Tuning a minibinder against adenosylcobinamide kinase

The target is a bacterial adenosylcobinamide kinase: MAGKISLVIGGIRSGKSNHAELLAETSGNQVIYLATGKTIDEEMQKRIKVHKQRRPSNWITFEETLMISDTISEFAATSDIPITLLIESLDFWITNRLLDHPNSTYEEHETWLTSHITQLIQTCNQQISNTIIVTSEVGTSLVSEHQLGRWFQDLLGTINQIISASSDTVDYIVAGNVLNLKS

The starting design is a minibinder of 65 residues: MMTREEKIKEYKELRKKLAEAAEDDPGATYLISLAKKYAPKNDEILNFFMEKAKNYLEEFNKEDN

The two are predicted to dock like this:
Amino acid sequence: MAGKISLVIGGIRSGKSNHAELLAETSGNQVIYLATGKTIDEEMQKRIKVHKQRRPSNWITFEETLMISDTISEFAATSDIPITLLIESLDFWITNRLLDHPNSTYEEHETWLTSHITQLIQTCNQQISNTIIVTSEVGTSLVSEHQLGRWFQDLLGTINQIISASSDTVDYIVAGNVLNLKS
Amino acid sequence: MMTREEKIKEYKELRKKLAEAAEDDPGATYLISLAKKYAPKNDEILNFFMEKAKNYLEEFNKEDN
């Protein structure tokens, strides 16, 4: 039976993370939280530790900025029980790719991201019972004045469409309210 | 037209403001970490960070005003 994928979309301070965490908490499975963000200094690490402590203590956290499918396959292979995976977030995953490969062309970024999101969908469908993916909205944002900003907006839009097409549910979060777009 | 020196000063001010305004927000924390790692490397990344930081600050300052 193929694993379920739920996409949660929202803006800054929309409540999207709270909604995604509620979905994970009420799933009834062991939760693995996959953070695509990573901190490099002690001050930021302390802030992230406080947020981790606010999540349920039995959740397991992994940090992976780029190779998210490989990380998922590794822990899925060692698990004997159903897993709910919470991925936060696609927008930082895309940002990580852009910033870590500043000499890549748009087409190189697009090829890498679309290939890896396709692999992620396959991995989640085959190896994970329930996957919740958090991403940012694009459609109401002003066009960036800078090339890298425009690339980010375009790539995020492309990736959101790909993952949405393969998701069983899509929830749009605005001002703390849930608008179900697909179910 | 900002000089590079003026742009770096604005970047450091924006980074500090974001850290203070969004202390409880993991997204802002990760954005600051990325900025510290990458933004000094080139102007394109610096511009990208400053734009995202301004967007974040707009959302957090709405509640304070």
């Amino acid at each position: 039976m193929a694993g379920k994928i739920s996409l949660v979309i929202g803006g800054i301070r929309s409540g999207k993370s709270n909604h995604a965490e509620l979905l994970a908490e009420t799933s009834g499975n062991q939760v693995i939280y996959l953070a695509t963000g990573k901190t490099i200094d002690e001050e930021m690490q302390k802030r992230i530790k406080v947020h981790k402590q606010r999540r349920p203590s039995n959740w397991i956290t992994f940090e992976e900025t780029l190779m998210i499918s490989d990380t998922i396959s590794e822990f899925a292979a060692t698990s004997d029980i159903p897993i709910t995976l919470l991925i936060e977030s696609l927008d930082f995953w895309i940002t990580n790719r852009l910033l870590d490969h500043p000499n890549s062309t748009y087409e190189e970024h697009e090829t890498w991201l679309t290939s890896h999101i396709t692999q992620l969908i396959q991995t989640c469908n085959q190896q994970i019972s329930n996957t919740i993916i958090v991403t940012s909205e694009v459609g109401t944002s002003l066009v960036s004045e800078h090339q890298l900003g425009r690339w980010f907006q375009d790539l995020l839009g492309t990736i959101n469409q790909i993952i949405s097409a393969s998701s069983d549910t899509v929830d749009y979060i605005v001002a703390g309210n849930v608008l179900n777009l697909k179910s | 037209m900002m000089t590079r020196e003026e742009k770096i000063k604005e970047y450091k001010e924006l980074r500090k403001k974001l850290a203070e305004a969004a202390e409880d927000d993991p997204g802002a924390t990760y954005l600051i970490s990325l900025a510290k790692k990458y933004a000094p490397k080139n102007d394109e990344i610096l511009n990208f960070f400053m734009e995202k930081a301004k967007n974040y600050l707009e959302e957090f300052n709405k509640e304070d005003n």

The binder meets the target mainly through its second and third helices. They lie across a largely nonpolar patch that includes target F92, T95, L99, L148 and F152. To one side are the target's T39, D41 and a helix running from E43 to R54, and elsewhere along the rim are its I12–R13 and S144–H146 loops.

All structures and outcomes here are computed, and none is measured. Each round mutates the best design so far, called the template, and is compared with it.

Q: What do Y30H and E63A do to the starting design?

A: The variant is predicted to bind more weakly. Binder Y30 lies against target G37, K38, T39, I48 and F92, while the smaller histidine keeps only G37 and meets T65 and N96 instead. A63 gives up its hold on target R13. The whole binder shifts and loses backbone hydrogen bonds to target R47 and H51, so the larger ring may help seat it.

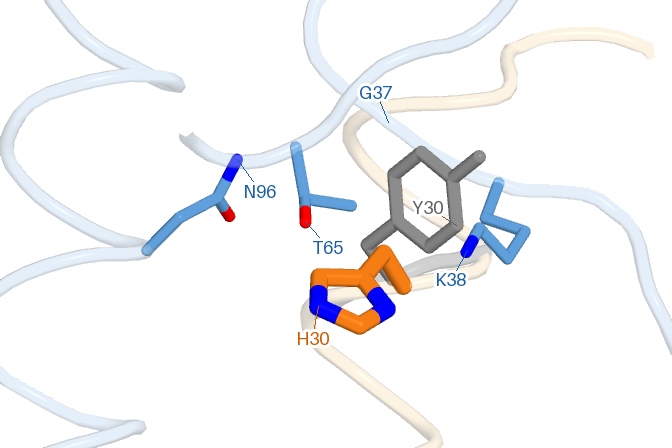
Y30H near target G37, K38, T65 and N96, with the old binder laid onto the new pose, the old side chain gray, the new one orange and target residues blue. Here and below, any dashes link polar atoms that lie close in one sampled model; the text follows the consensus of the predictions, so the two can differ.

Q: How about Y38F with K52H?

A: The predicted effect is strongly negative. Binder F38 still rests on target L99 and D100, but has no hydroxyl to hydrogen-bond with D100. Binder K52 only grazes target T95 and F152, and histidine makes no lasting contact. The missing hydrogen bond is a plausible cost, though either mutation could be responsible.

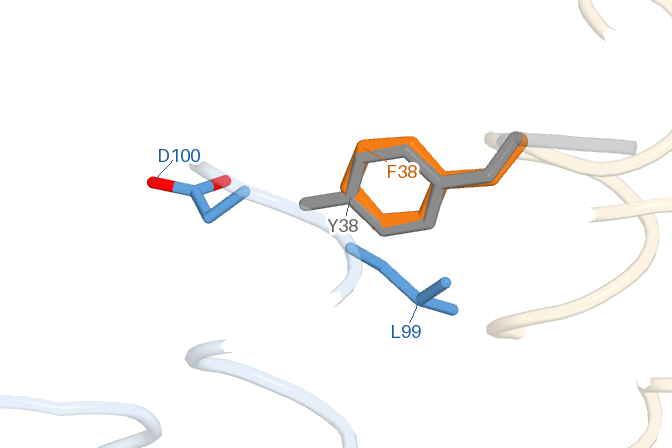
Y38F beside target L99 and D100.

Q: What happens with E23S and I45F?

A: This is a poorer predicted binder. The short serine at binder 23 loses most of the glutamate's contact with target R47. F45 adds target L148 to its contact with L99, but binder Y38 leaves target D100 and binder F48 leaves target T95. The bulky ring may be displacing its neighbors.

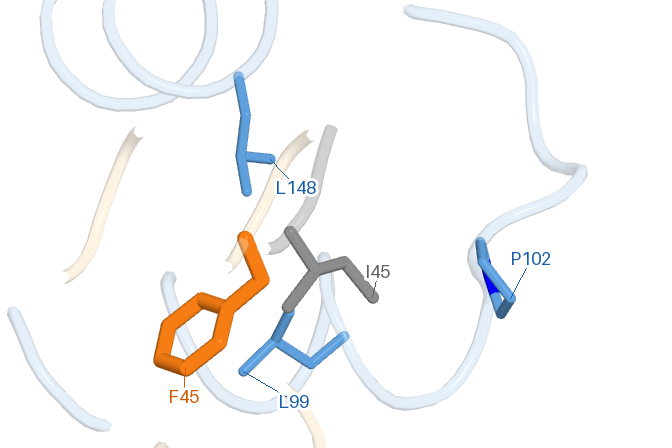
I45F with target L99, P102 and L148.

Q: And A19G together with Y56F?

A: The pair is predicted to destabilize the complex. Binder G19 keeps the backbone hydrogen bond to target R47, and F56 stays against target I12. Binder E44 slips off target L148, but the contacts offer little explanation. Glycine's flexibility could be a liability in the first helix.

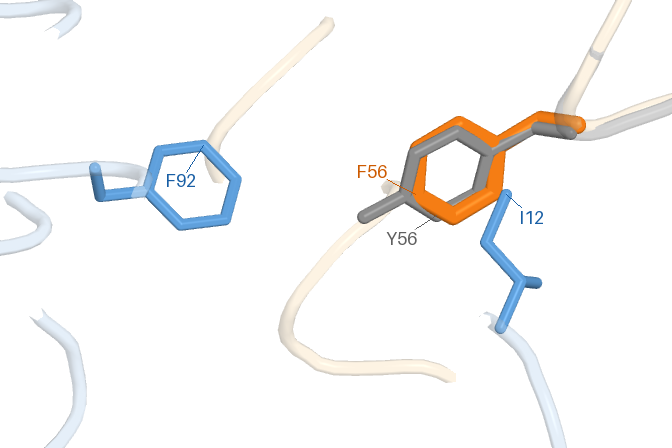
Y56F with target I12 and F92.

Q: What comes of T29A and K52M?

A: The design is predicted to bind much more weakly. Binder T29 touches target M44, R47 and I48, and alanine no longer reaches R47. Binder E23 also leaves that arginine, while M52 merely brushes target T95. Both replacements of K52 appear in large predicted losses, so this lysine may matter more than its faint contacts suggest, although neither is tested alone.

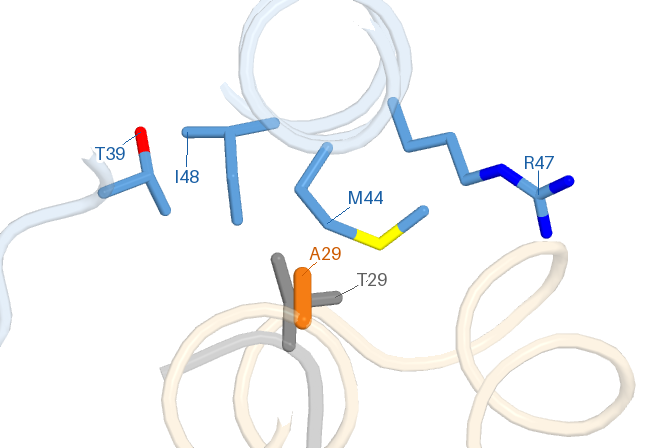
T29A among target T39, M44, R47 and I48.

Q: Where do E23H and E44K lead?

A: Predicted binding is essentially unchanged. Binder H23 has only a light touch on target R47, and K44 skims target Q147 and L148, where the glutamate rested on L148. Even with a charge reversed, little happens, which suggests that neither original contact is essential. The starting design remains the template.

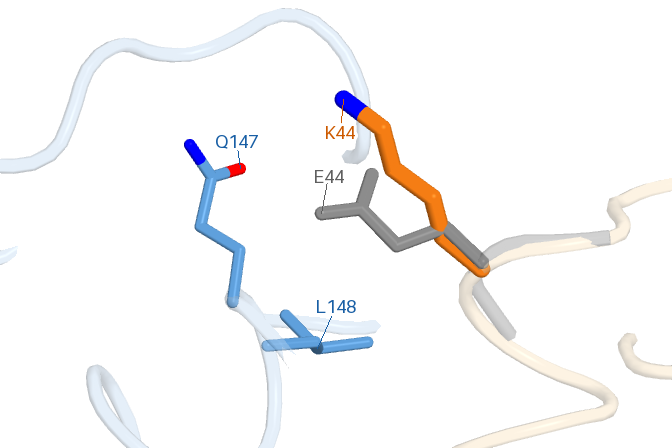
E44K next to target Q147 and L148.

Q: What is the effect of E44W plus I45F?

A: They are predicted to destabilize the complex severely. Binder W44 spreads from target L148 onto T95, L98, H146, G149 and F152, and F45 touches target T95 as well as L99. But the binder moves, and A19, E23 and T29 lose contacts with the target's R47 and I48. The large rings seem to gain local contact at the expense of the overall fit.

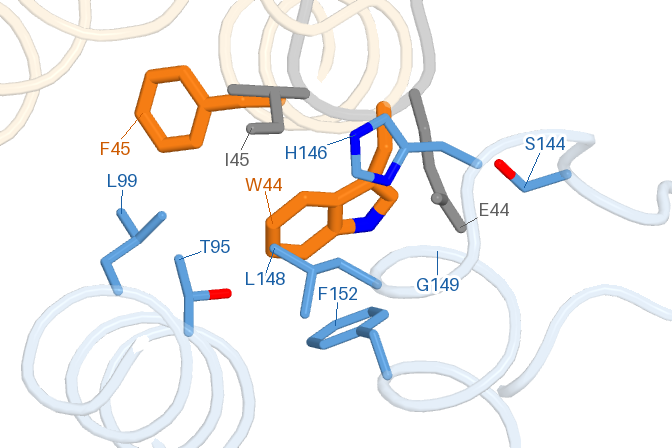
E44W and I45F near target T95, L99, H146, L148 and F152, with the old binder laid onto the new pose.

Q: How do F60L and E63A fare?

A: The predicted effect is negative. Binder L60 still meets target R13, whereas A63 again loses it, and binder F49 picks up target L99. An aromatic ring and an acidic side chain are both natural partners for arginine, so giving up either could explain the result.

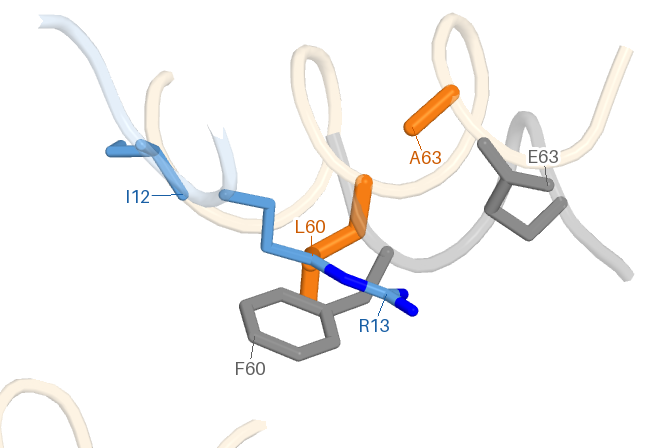
F60L and E63A by target I12 and R13.

Q: What about D25I and F48R?

A: The result is a far poorer predicted binder, with no reliable placement on the target. In the template, binder D25 hardly reaches target H51, but F48 nestles among target T95, L99, L148, G149 and F152. Putting a charge into that greasy pocket is the likelier cause.

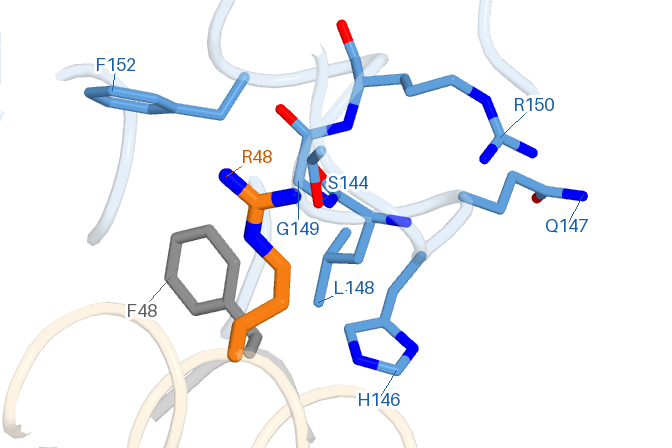
F48R near target H146, L148, G149, R150 and F152, with the variant laid onto the earlier design's pose.

Q: What follows from A19L and T29S?

A: Predicted binding is much weaker. Binder L19 touches target M44 in place of the backbone hydrogen bond to R47, and S29 is left grazing target T39 and M44. Binder E23 loses target R47, and D24 and P26 lose target H51, despite a new hydrogen bond from binder Y30 to target N96. As with alanine, a smaller residue at 29 may give the target helix too little support.

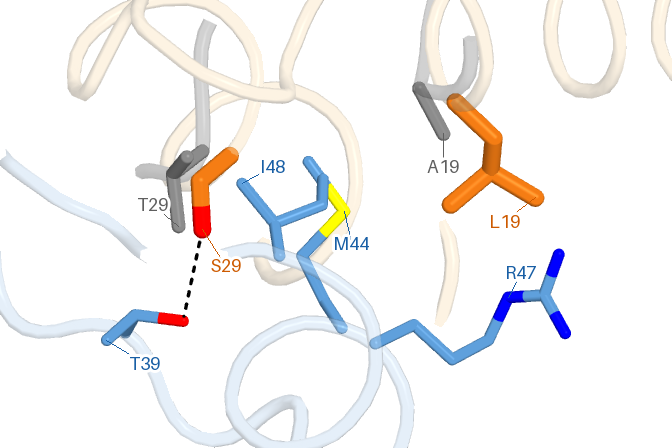
T29S and A19L with target T39, M44, R47 and I48.

Q: What do P26I and S33I bring?

A: This variant is predicted to bind more tightly. Binder I26 keeps the proline's contact with target H51. Where binder S33 only skirts the surface, isoleucine settles against target T39, M44 and I48, plausibly filling a nonpolar gap. Binder L34 gains target T95 and F60 gains target I12, while T29 lets go of target M44 and I48, and E23 of R47. Both mutations enter the template, and the credit cannot be divided.

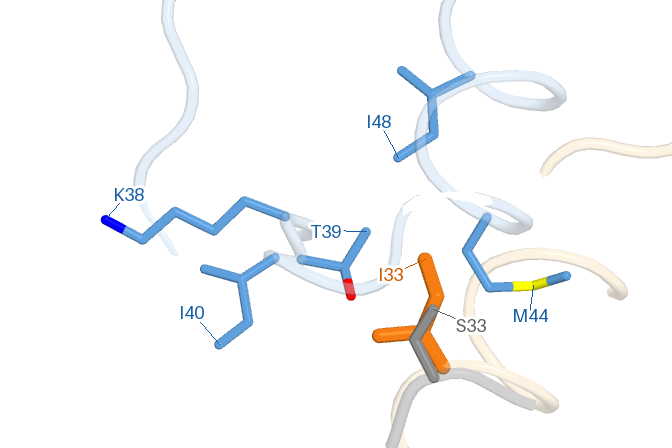
S33I among target K38, T39, I40, M44 and I48.

Q: How does the template respond to D24I and E59D?

A: It becomes a poorer predicted binder. Isoleucine cannot form binder D24's salt bridge with target R54. The shorter D59 nearly loses target I12 and drops a backbone hydrogen bond to R13, while binder F60 also leaves I12. New polar contacts from binder A22, E23 and E63 apparently fail to compensate.

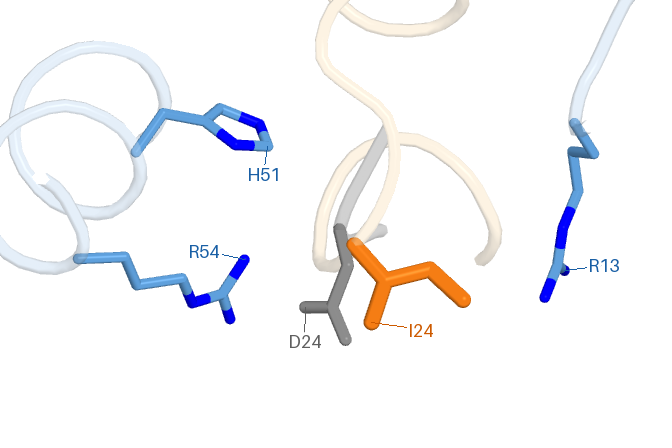
D24I near target R13, H51 and R54.

Q: What do G27A and K36L change?

A: The predicted effect is large and negative. Binder A27 makes firmer contact with target F92 than glycine does. Binder K36, however, forms salt bridges with target D41 and E43, and leucine simply lies against D41. Leaving that acidic pair without a positive partner is the more obvious cost.

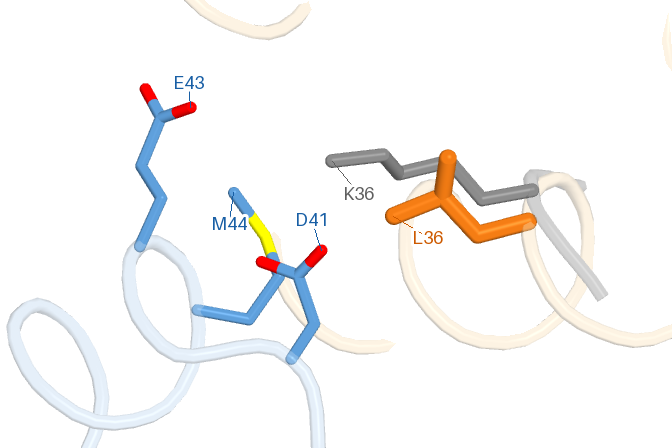
K36L facing target D41, E43 and M44.

Q: And E44Y with E51D?

A: The design is predicted to bind far more weakly. Binder E44 hydrogen-bonds to target Q147 in this template, while tyrosine just brushes L148. Binder D51 keeps a hydrogen bond to target S144 and adds one to H146, but no longer sits snugly against S144. Farther away, binder I33 loses target T39 as other contacts form. These mixed changes do not readily explain so large a drop.

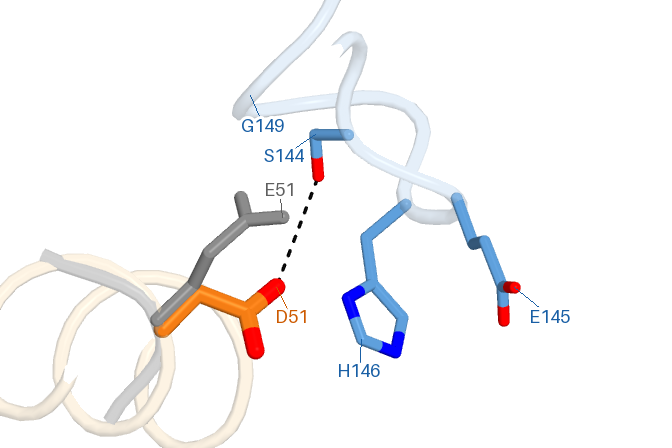
E51D with target S144, E145, H146 and G149.

Q: What happens with A22K and Y38M?

A: They are predicted to destabilize the complex greatly, and no dependable binding pose emerges. Methionine lacks the ring and hydroxyl with which binder Y38 engages target L99 and D100. Lysine at binder 22 would also bring a positive charge near target R47, which the alanine grazes. Either could contribute, though the result echoes Y38F.

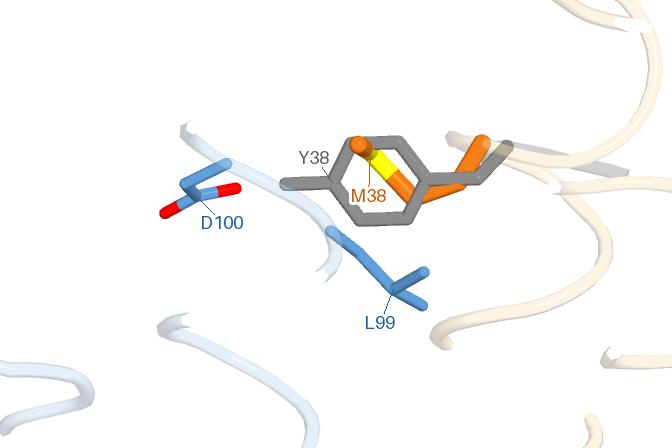
Y38M beside target L99 and D100.

Q: How do K36R and N47S turn out?

A: Predicted binding weakens. Binder R36 keeps the salt bridges to target D41 and E43 and also leans on E43 and M44. Binder S47 touches target H146, as the asparagine does. The contacts leave this loss unexplained, but preserving the charge at 36 evidently guarantees nothing.

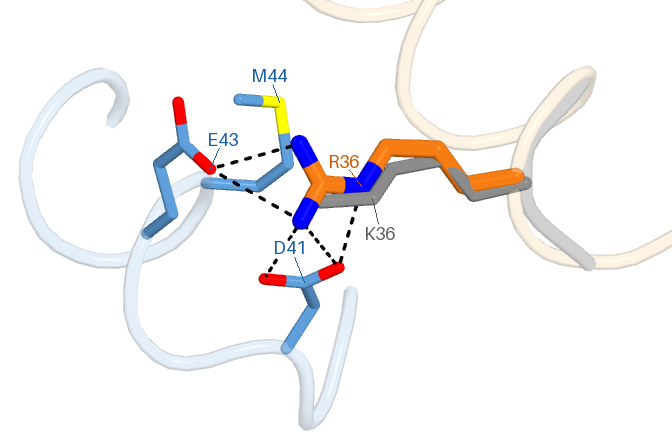
K36R facing target D41, E43 and M44.

Q: What do I45A and E59V do?

A: The pair is predicted to stabilize the complex. Binder A45 retreats from target L99 to a light touch on L99 and L148. V59 trades a backbone hydrogen bond to target R13 for close contact with both I12 and R13, and binder T29 regains target M44. Valine may suit I12 better than either acidic residue, and a small residue at 45 fits the predicted losses with phenylalanine. Neither mutation is isolated, and both are kept.

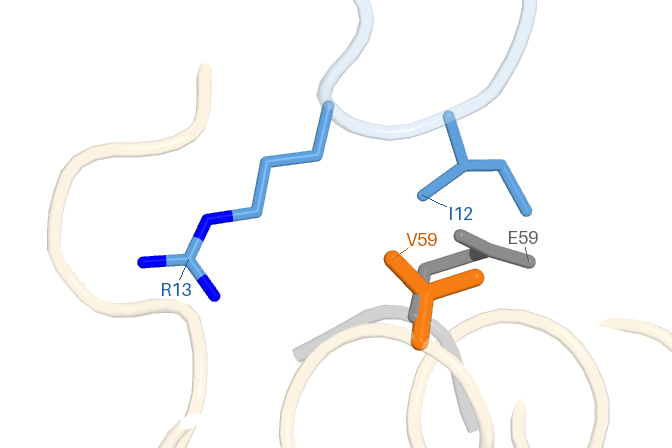
E59V against target I12 and R13.

The best design carries P26I, S33I, I45A and E59V. It is a much better predicted binder than the start, with a confidently modelled interface: MMTREEKIKEYKELRKKLAEAAEDDIGATYLIILAKKYAPKNDEALNFFMEKAKNYLEVFNKEDN

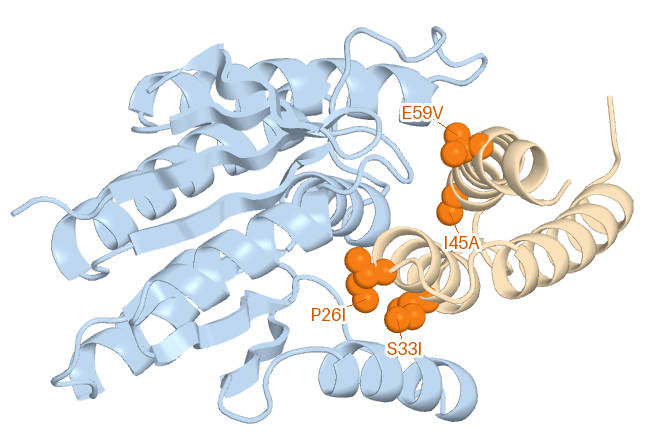
The whole final complex, with the target pale blue, the binder pale orange and side chains that differ from the start as orange spheres.

So what does this target want? Because the mutations come in pairs, single-position lessons are inferences. The predictions favor a nonpolar center, with binder F48 against target T95, L148, G149 and F152, and binder Y30, L31 and L34 around target F92. They also favor branched nonpolar side chains toward the edges: I26 on target H51, I33 on target T39, M44 and I48, and V59 alongside F60 on target I12 and R13.

Around that center, the favored designs keep specific polar partners. Binder D24 pairs with target R54, K36 with target D41 and E43, Y38 with target D100, and E51 with target S144. Binder A19 offers its backbone to target R47, and T29 hydrogen-bonds to target H51.

The predictions argue against a charge at binder 48, aromatic bulk at 44 or 45, shrinking T29, and replacing Y38 or K52. Added contact is no guide by itself, since it can come with a poorer predicted fit across the rest of the site.